A glutamate on a strand, set between two leucine-bearing patches, was the most distinctive residue of this site on the ParE toxin of a Flavobacteriales type II toxin-antitoxin system, parDE. The binder was a 79-residue minibinder. All structures and binding effects described here were computed and would need experiments to confirm them.

Target sequence: MEEINIILQSNVIDYLEELVLTLFQKEYFGFEEDAQKYVQRIYDFIEYNLPIFPFKNTPENLLELGSKYIFYKANTNTTWYIFFENLGNRYLVTFITNSHSELTKYL

Starting binder sequence: QMHFNGAMELEFVEDFREKVERMKEAVKRATDPKELAALKEELAFLEKQLKRLEKQYEIDIAKQDRREARRAKRKKKKQ

Predicted starting complex, target first:
């Protein structure tokens, strides 16, 4: 059975790396390690759920973000949306944002 | 397994391009008007997505080139 492969575009990696710093600097967490753990849960969700989670087709007005998406409800106030392309056992993650972004109001 | 790898991203884009070419061939072979219309609509969608993936790959490789240039500059300074 072929291995599942998930590839992150560099803008997604940059976003997640910057997110750790942003969460710490805005004092959402008292320690950078705790911000890293929060973001690690996003990485873990993608790794575990992207291949098996029922995806949604991206609405036409957001197709530039990716053809498909899944979502991760991190808490009652924040949902993360992960956009991607899929070819067989391979997934290319093209964009990530959350429910506080204006982009997600129609999702 | 999650990967950040420019070569793997390129391979994905190339395979997506091949999918688009196979769809073009399917459009050429279709004889049923309803099937042809559906295939053309799907082809237009895939071509749009391919252009986006190709553009993003160029951005990603340019970032990688800048990172490598910065790395080389730091090595020269140490030597």
């Amino acid at each position: 059975m072929e291995e599942i492969n998930i590839i992150l575009q560099s803008n997604v990696i940059d976003y997640l790396e910057e997110l750790v710093l942003t969460l710490f600097q805005k004092e959402y967490f008292g320690f950078e390690e705790d911000a890293q753990k929060y973001v690690q849960r996003i990485y873990d969700f993608i790794e575990y759920n992207l291949p098996i989670f029922p995806f949604k087709n991206t609405p036409e007005n957001l197709l530039e973000l990716g053809s498909k998406y899944i979502f991760y409800k991190a808490n009652t106030n924040t949902t993360w949306y992960i956009f991607f392309e899929n070819l067989g056992n391979r997934y290319l993650v093209t964009f990530i944002t959350n429910s506080h972004s204006e982009l997600t109001k129609y999702l | 397994q999650m990967h950040f790898n420019g070569a793997m991203e390129l391979e994905f884009v190339e395979d997506f391009r091949e999918k688009v070419e196979r769809m073009k061939e399917a459009v050429k072979r279709a004889t049923d008007p309803k099937e042809l219309a559906a295939l053309k609509e799907e082809l237009a969608f895939l071509e749009k997505q391919l252009k986006r993936l190709e553009k993003q790959y160029e951005i990603d490789i340019a970032k990688q080139d800048r990172r490598e240039a910065r790395r080389a500059k730091r090595k020269k300074k140490k030597q």

That glutamate was the target's Glu85. From the binder's first helix, Phe12 lay against the target's Ile7, the stretch from Glu85 to Leu87, and Arg90 to Leu92. The second helix ran past the target's Leu63, Glu85, Ser10 and Asp14, while the binder's N-terminal loop reached Ile13 and Tyr43. Each trial edited the best design so far, called the reference, which was initially the starting binder.

In trial 1, the binder bearing H3N+E11Q was predicted to bind about as well as the reference. Binder residue 3, in the loop, traded a glancing contact with the target's Leu8 for one with Ile13, and residue 11 still only grazed Arg90. The edits were not kept.

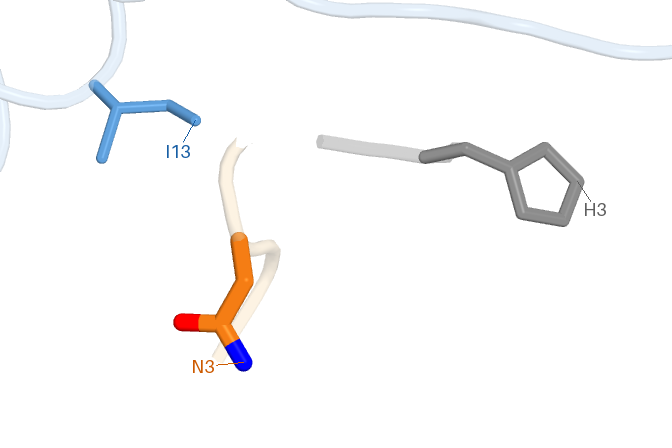
H3N near the target's Ile13, with the old binder overlaid on the new pose and, as in all close-ups, the old side chain gray, the new one orange and target residues blue. The close-ups each come from a single predicted structure, whose polar contacts are dashed; the description keeps to bonds found in a majority of the models.

In trial 2, Q1H+F45M+Q49E+R52L was harmful to predicted binding. The binder's Gln49 had hydrogen-bonded to the target's Ser67, Glu85 and Leu63 backbone. Glutamate lost those bonds and put a negative charge beside Glu85, a likely source of repulsion. The binder's Met45 and Leu52 preserved contact with the target's Leu63 and Glu64, respectively.

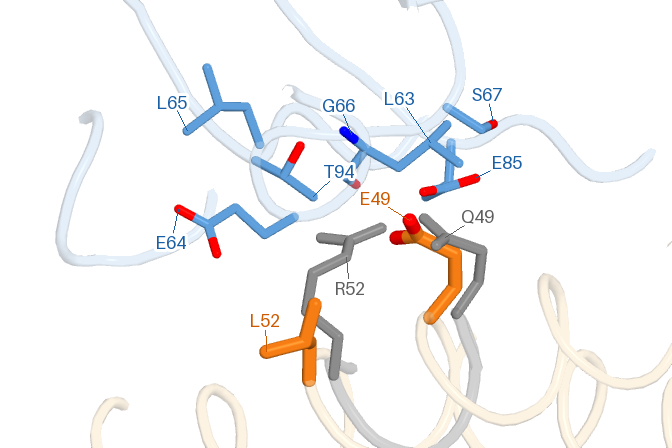
Q49E+R52L with the target's Leu63, Glu64, Ser67 and Glu85.

Trial 3 evaluated R52M+Q56M, which neither helped nor hurt modelled binding. On the binder's second helix, Met52 touched the target's Leu63 as well as Glu64, and Met56 touched Asn11 as well as Gln9. The broader contact brought no evident gain, so the reference stayed.

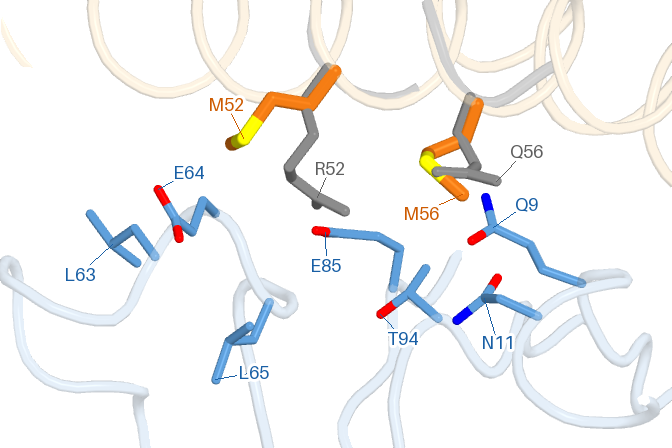
R52M+Q56M with the target's Gln9, Asn11, Leu63 and Glu64.

In trial 4, the computed effect of H3I+E11M+L53I+R67Q was a reduction in binding. The binder's Gln67 could not keep arginine's salt bridge to the target's Asp14, and residue 53 shifted from the target's Glu85 to Leu92. Binder positions 3 and 11 remained peripheral, so the second-helix edits were the likelier causes.

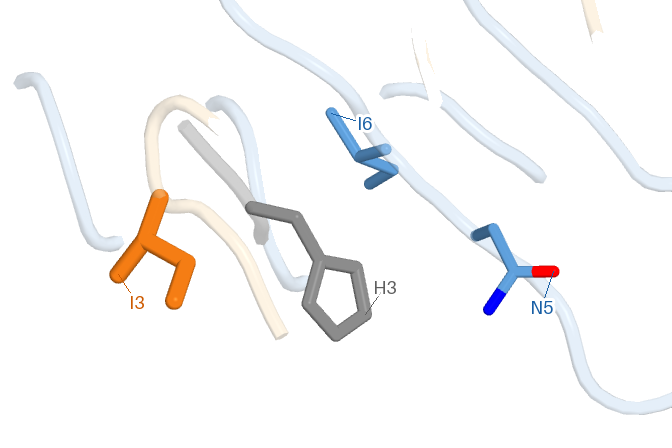
H3I beside the target's Asn5 and Ile6.

With Q49M+L53W in trial 5, predicted binding deteriorated sharply. The binder's Met49 could not replace glutamine's hydrogen bonds and scarcely reached the target's Leu63 and Glu85. The bulky Trp53 spread across the target's Gln9, Gly66, Glu85 and Thr94, but that added contact did not rescue the pair.

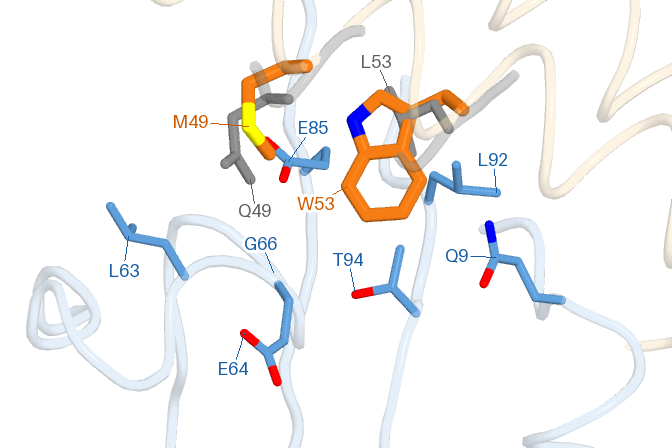
Q49M+L53W with the target's Gln9, Leu63, Gly66, Glu85 and Thr94.

In trial 6, the binder bearing F4W+F12K+Q49K+L53N was expected to bind far worse than the reference. It could not be placed reliably on the target, leaving no new contacts to interpret. Replacing the binder's well-surrounded Phe12 ring with a charged lysine was a plausible cause, though all four edits altered contact residues.

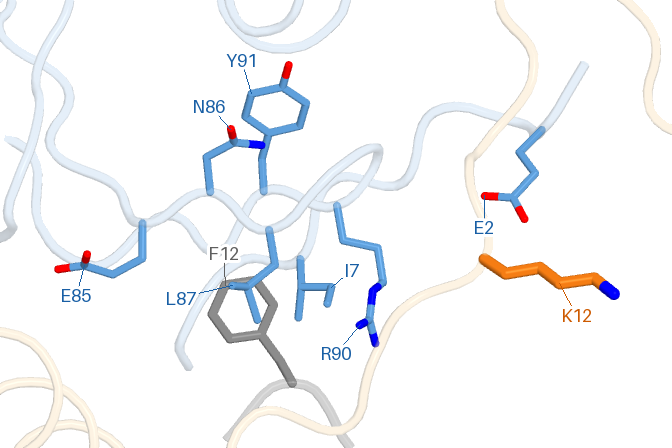
F12K, overlaid on the earlier design's pose, with the target's Ile7, Glu85, Leu87 and Arg90.

In trial 7, F4Y+M8A+F16Y+Q49R was beneficial to predicted binding, and all four edits entered the new reference. The binder's Arg49 kept the hydrogen bond to the target's Leu63 backbone and formed a salt bridge with Glu85, a pairing suited to arginine's long, positive side chain with its several hydrogen-bond donors. The binder's Tyr4 added the target's Gln9 to its contacts with Ser10 and Ile13, while Ala8 and Tyr16 stayed against the target's Ile7 and Leu87. The salt bridge was an appealing explanation, but it was not tested alone.

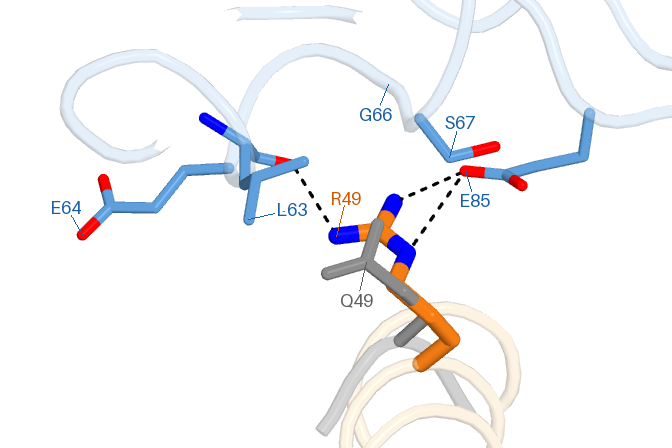
Q49R with the target's Leu63, Glu64, Ser67 and Glu85.

Trial 8 evaluated E11D+Y16H+R52M+R67S, which hurt modelled binding. In the new reference, the binder's Glu11 formed a salt bridge with the target's Arg90, and the shorter aspartate lost it. The binder's His16 and Met52 still met the target's Leu87 and Glu64, while Ser67 gave up a faint contact with Asp14. Weaker engagement of Arg90 may have contributed.

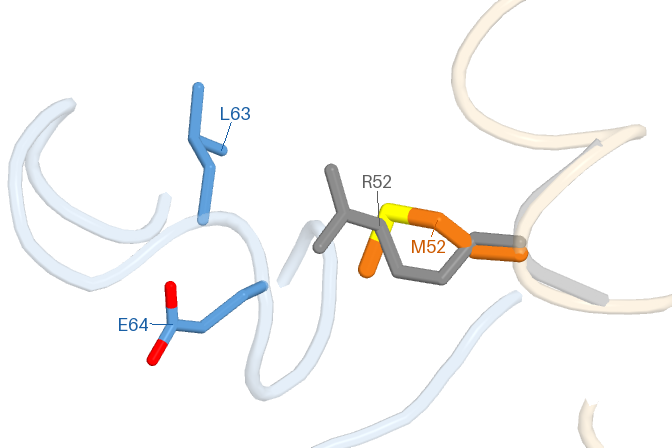
R52M beside the target's Leu63 and Glu64.

In trial 9, the computed effect of M2H+D60N was neutral, and the reference stayed. The binder's His2 retained the target's Tyr43 but let go of Leu16. Like aspartate, the binder's Asn60 rested against the target's Ser10 and hydrogen-bonded to it, suggesting that a negative charge was unnecessary there.

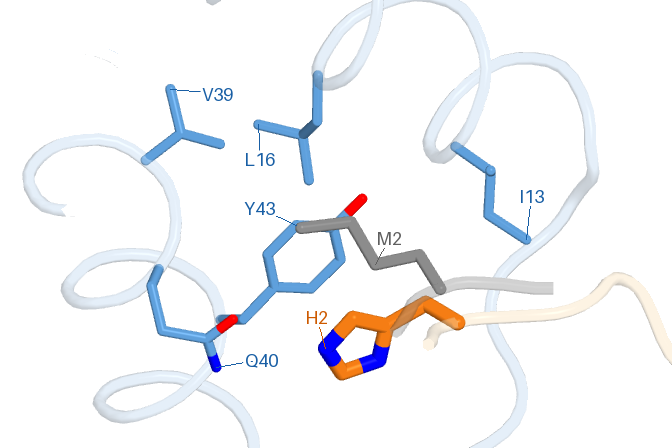
M2H with the target's Ile13, Leu16 and Tyr43.

With N5G+R52L+L53K+R67K in trial 10, predicted binding fell steeply. The binder's Lys53 gained a salt bridge to the target's Glu85, so an extra charge pair was no guarantee of improvement. Lysine may have been a poor substitute for leucine so near the binder's own Arg49. Meanwhile, Leu52 drew away from the target's Glu64, and the loop carrying Gly5 shifted its contacts.

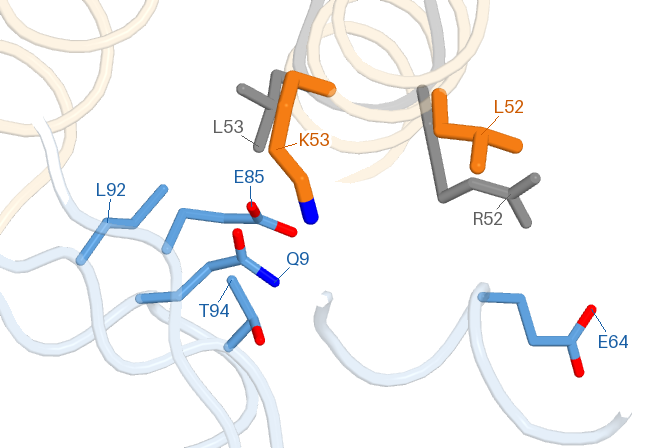
R52L+L53K with the target's Glu64, Glu85 and Leu92.

In trial 11, the binder bearing D60E+R67Y was predicted to bind less well than the reference. The binder's Glu60 still hydrogen-bonded to the target's Ser10 but no longer nestled against it, perhaps because it was longer than aspartate or asparagine. The binder's Tyr67 found no lasting partner.

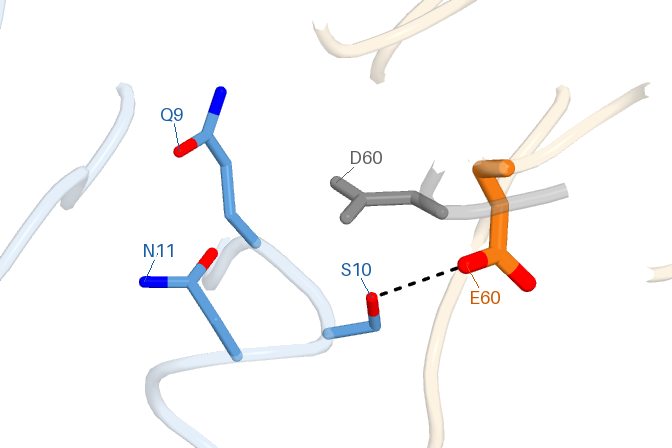
D60E with the target's Gln9, Ser10 and Asn11.

In trial 12, Y4M+N5V+D15W+R49K was very harmful to modelled binding. The binder's Lys49 kept the salt bridge to the target's Glu85 but exchanged the Leu63 backbone bond for one to Ser67. The binder's Trp15 turned to the target's Leu87, abandoning aspartate's salt bridge with Arg90, and Met4 retained only Ile13. Any of these losses could have mattered.

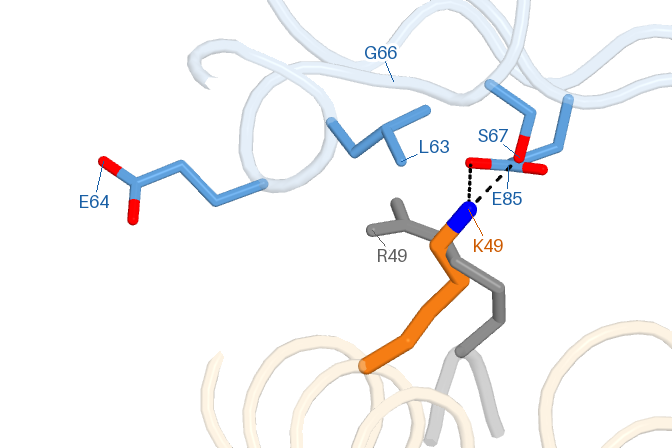
R49K with the target's Leu63, Ser67 and Glu85.

Trial 13 evaluated F45K+R52A, which helped predicted binding, and both edits were carried into the reference. The binder's Lys45 still leaned on the target's Leu63, while Ala52 no longer held Glu64. Elsewhere, the binder's Tyr16 gained packing and a hydrogen bond with the target's Glu85. Removing bulk may have let the helices settle differently, but the edited residues' own contacts did not explain the gain.

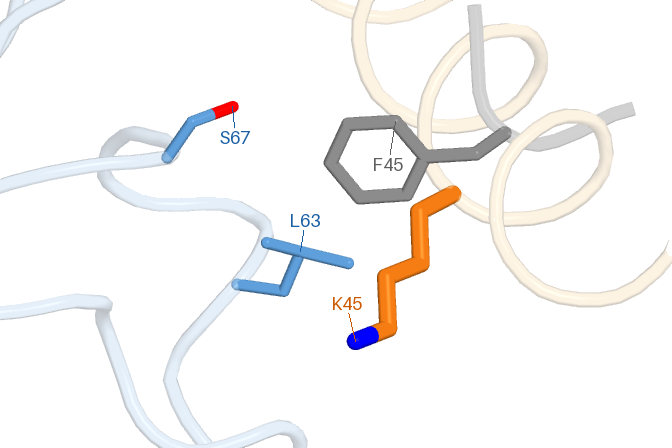
F45K beside the target's Leu63 and Ser67.

In trial 14, the computed effect of F12L+D15A+D60G+K63E was a large reduction in binding. The binder's Leu12 covered less of the target than phenylalanine had, retaining only Leu87, Arg90 and Leu92. The binder's Ala15 and Glu63 lost salt bridges to the target's Arg90 and Asp14, and Gly60 lost its hydrogen bond to Ser10. The damage was too widespread to assign to one edit.

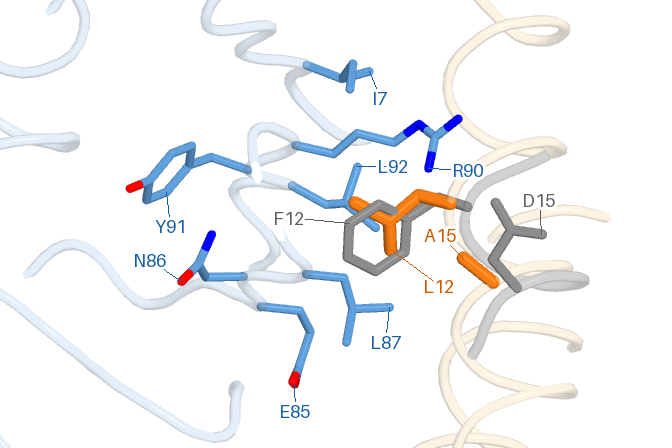
F12L+D15A with the target's Ile7, Leu87, Arg90 and Leu92.

With Q1R+E11I+K19E+K63M in trial 15, predicted binding deteriorated greatly. The binder's uncharged Met63 lost lysine's salt bridge to the target's Asp14, the clearest change and a probable contributor. Binder residues 1 and 11 stayed marginal, while Glu19 moved against the target's Leu87.

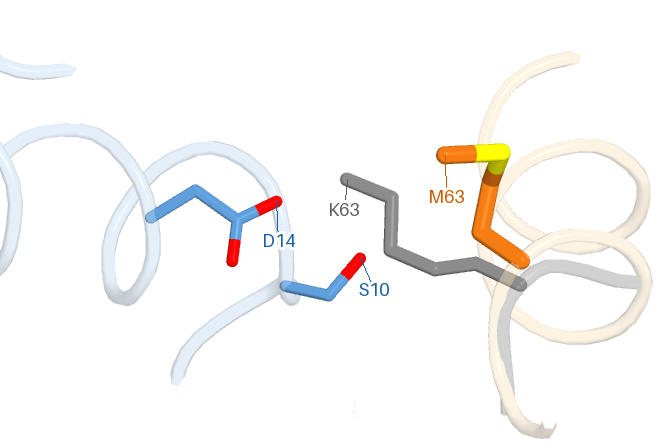
K63M with the target's Ser10 and Asp14.

In trial 16, the binder bearing Y4T+Y16L+K45Y+Q56H was expected to bind much worse than the reference. The binder's Thr4 lost the target's Ser10, Leu16 lost tyrosine's hold on Glu85, and Arg49 lost its bond to the Glu64 backbone. New hydrogen bonds from the binder's Tyr45 to the target's Ser67, and from His56 to Gln9 and Asn11, apparently did not compensate.

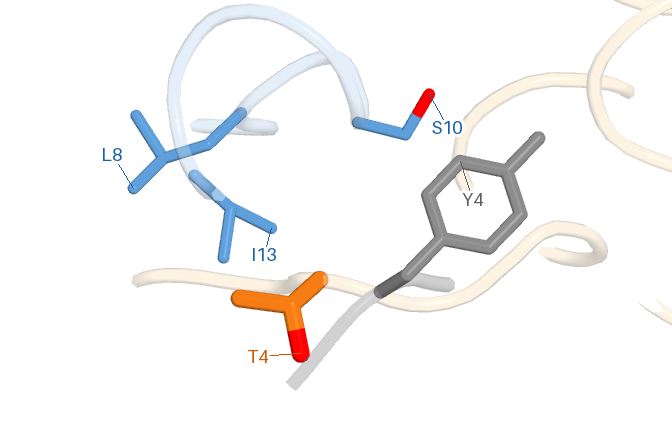
Y4T with the target's Leu8, Ser10 and Ile13.

The best design overall came from trial 13. It carried F4Y+M8A+F16Y+F45K+Q49R+R52A and was predicted to bind better than the starting binder, with a confidently modelled interface.

Final binder sequence: QMHYNGAAELEFVEDYREKVERMKEAVKRATDPKELAALKEELAKLEKRLKALEKQYEIDIAKQDRREARRAKRKKKKQ

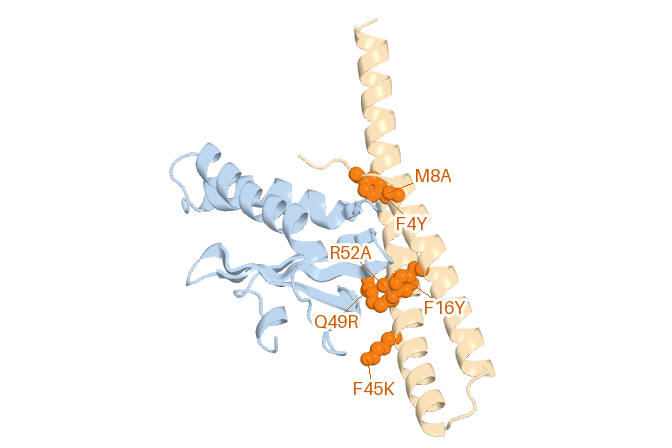
The whole final complex, with the target pale blue, the binder pale orange and side chains that differ from the start as orange spheres.

Because edits always came in groups, the preferences at single positions remained inferences. The predictions favored surrounding the target's Glu85 with the binder's Arg49, which also bonded to the Leu63 and Glu64 backbone, Tyr16, which offered a ring and a hydroxyl, and the nonpolar Leu53. They favored phenylalanine at binder position 12 against the target's Ile7, Leu87 and Leu92, and tyrosine at position 4 against Ser10 and Ile13. Around these, they favored the binder's Asp15 opposite the target's Arg90, Lys63 opposite Asp14, and a short polar residue at 60 beside Ser10. Lysine suited binder position 45, and alanine sufficed at 8 and 52.

The predictions argued against an acidic or nonpolar residue at binder position 49, giving up the rings at 4, 12 or 16, replacing Leu53, and breaking the salt bridges to the target's Arg90 and Asp14. Extra contacts elsewhere did not make up for such losses in the modelled designs.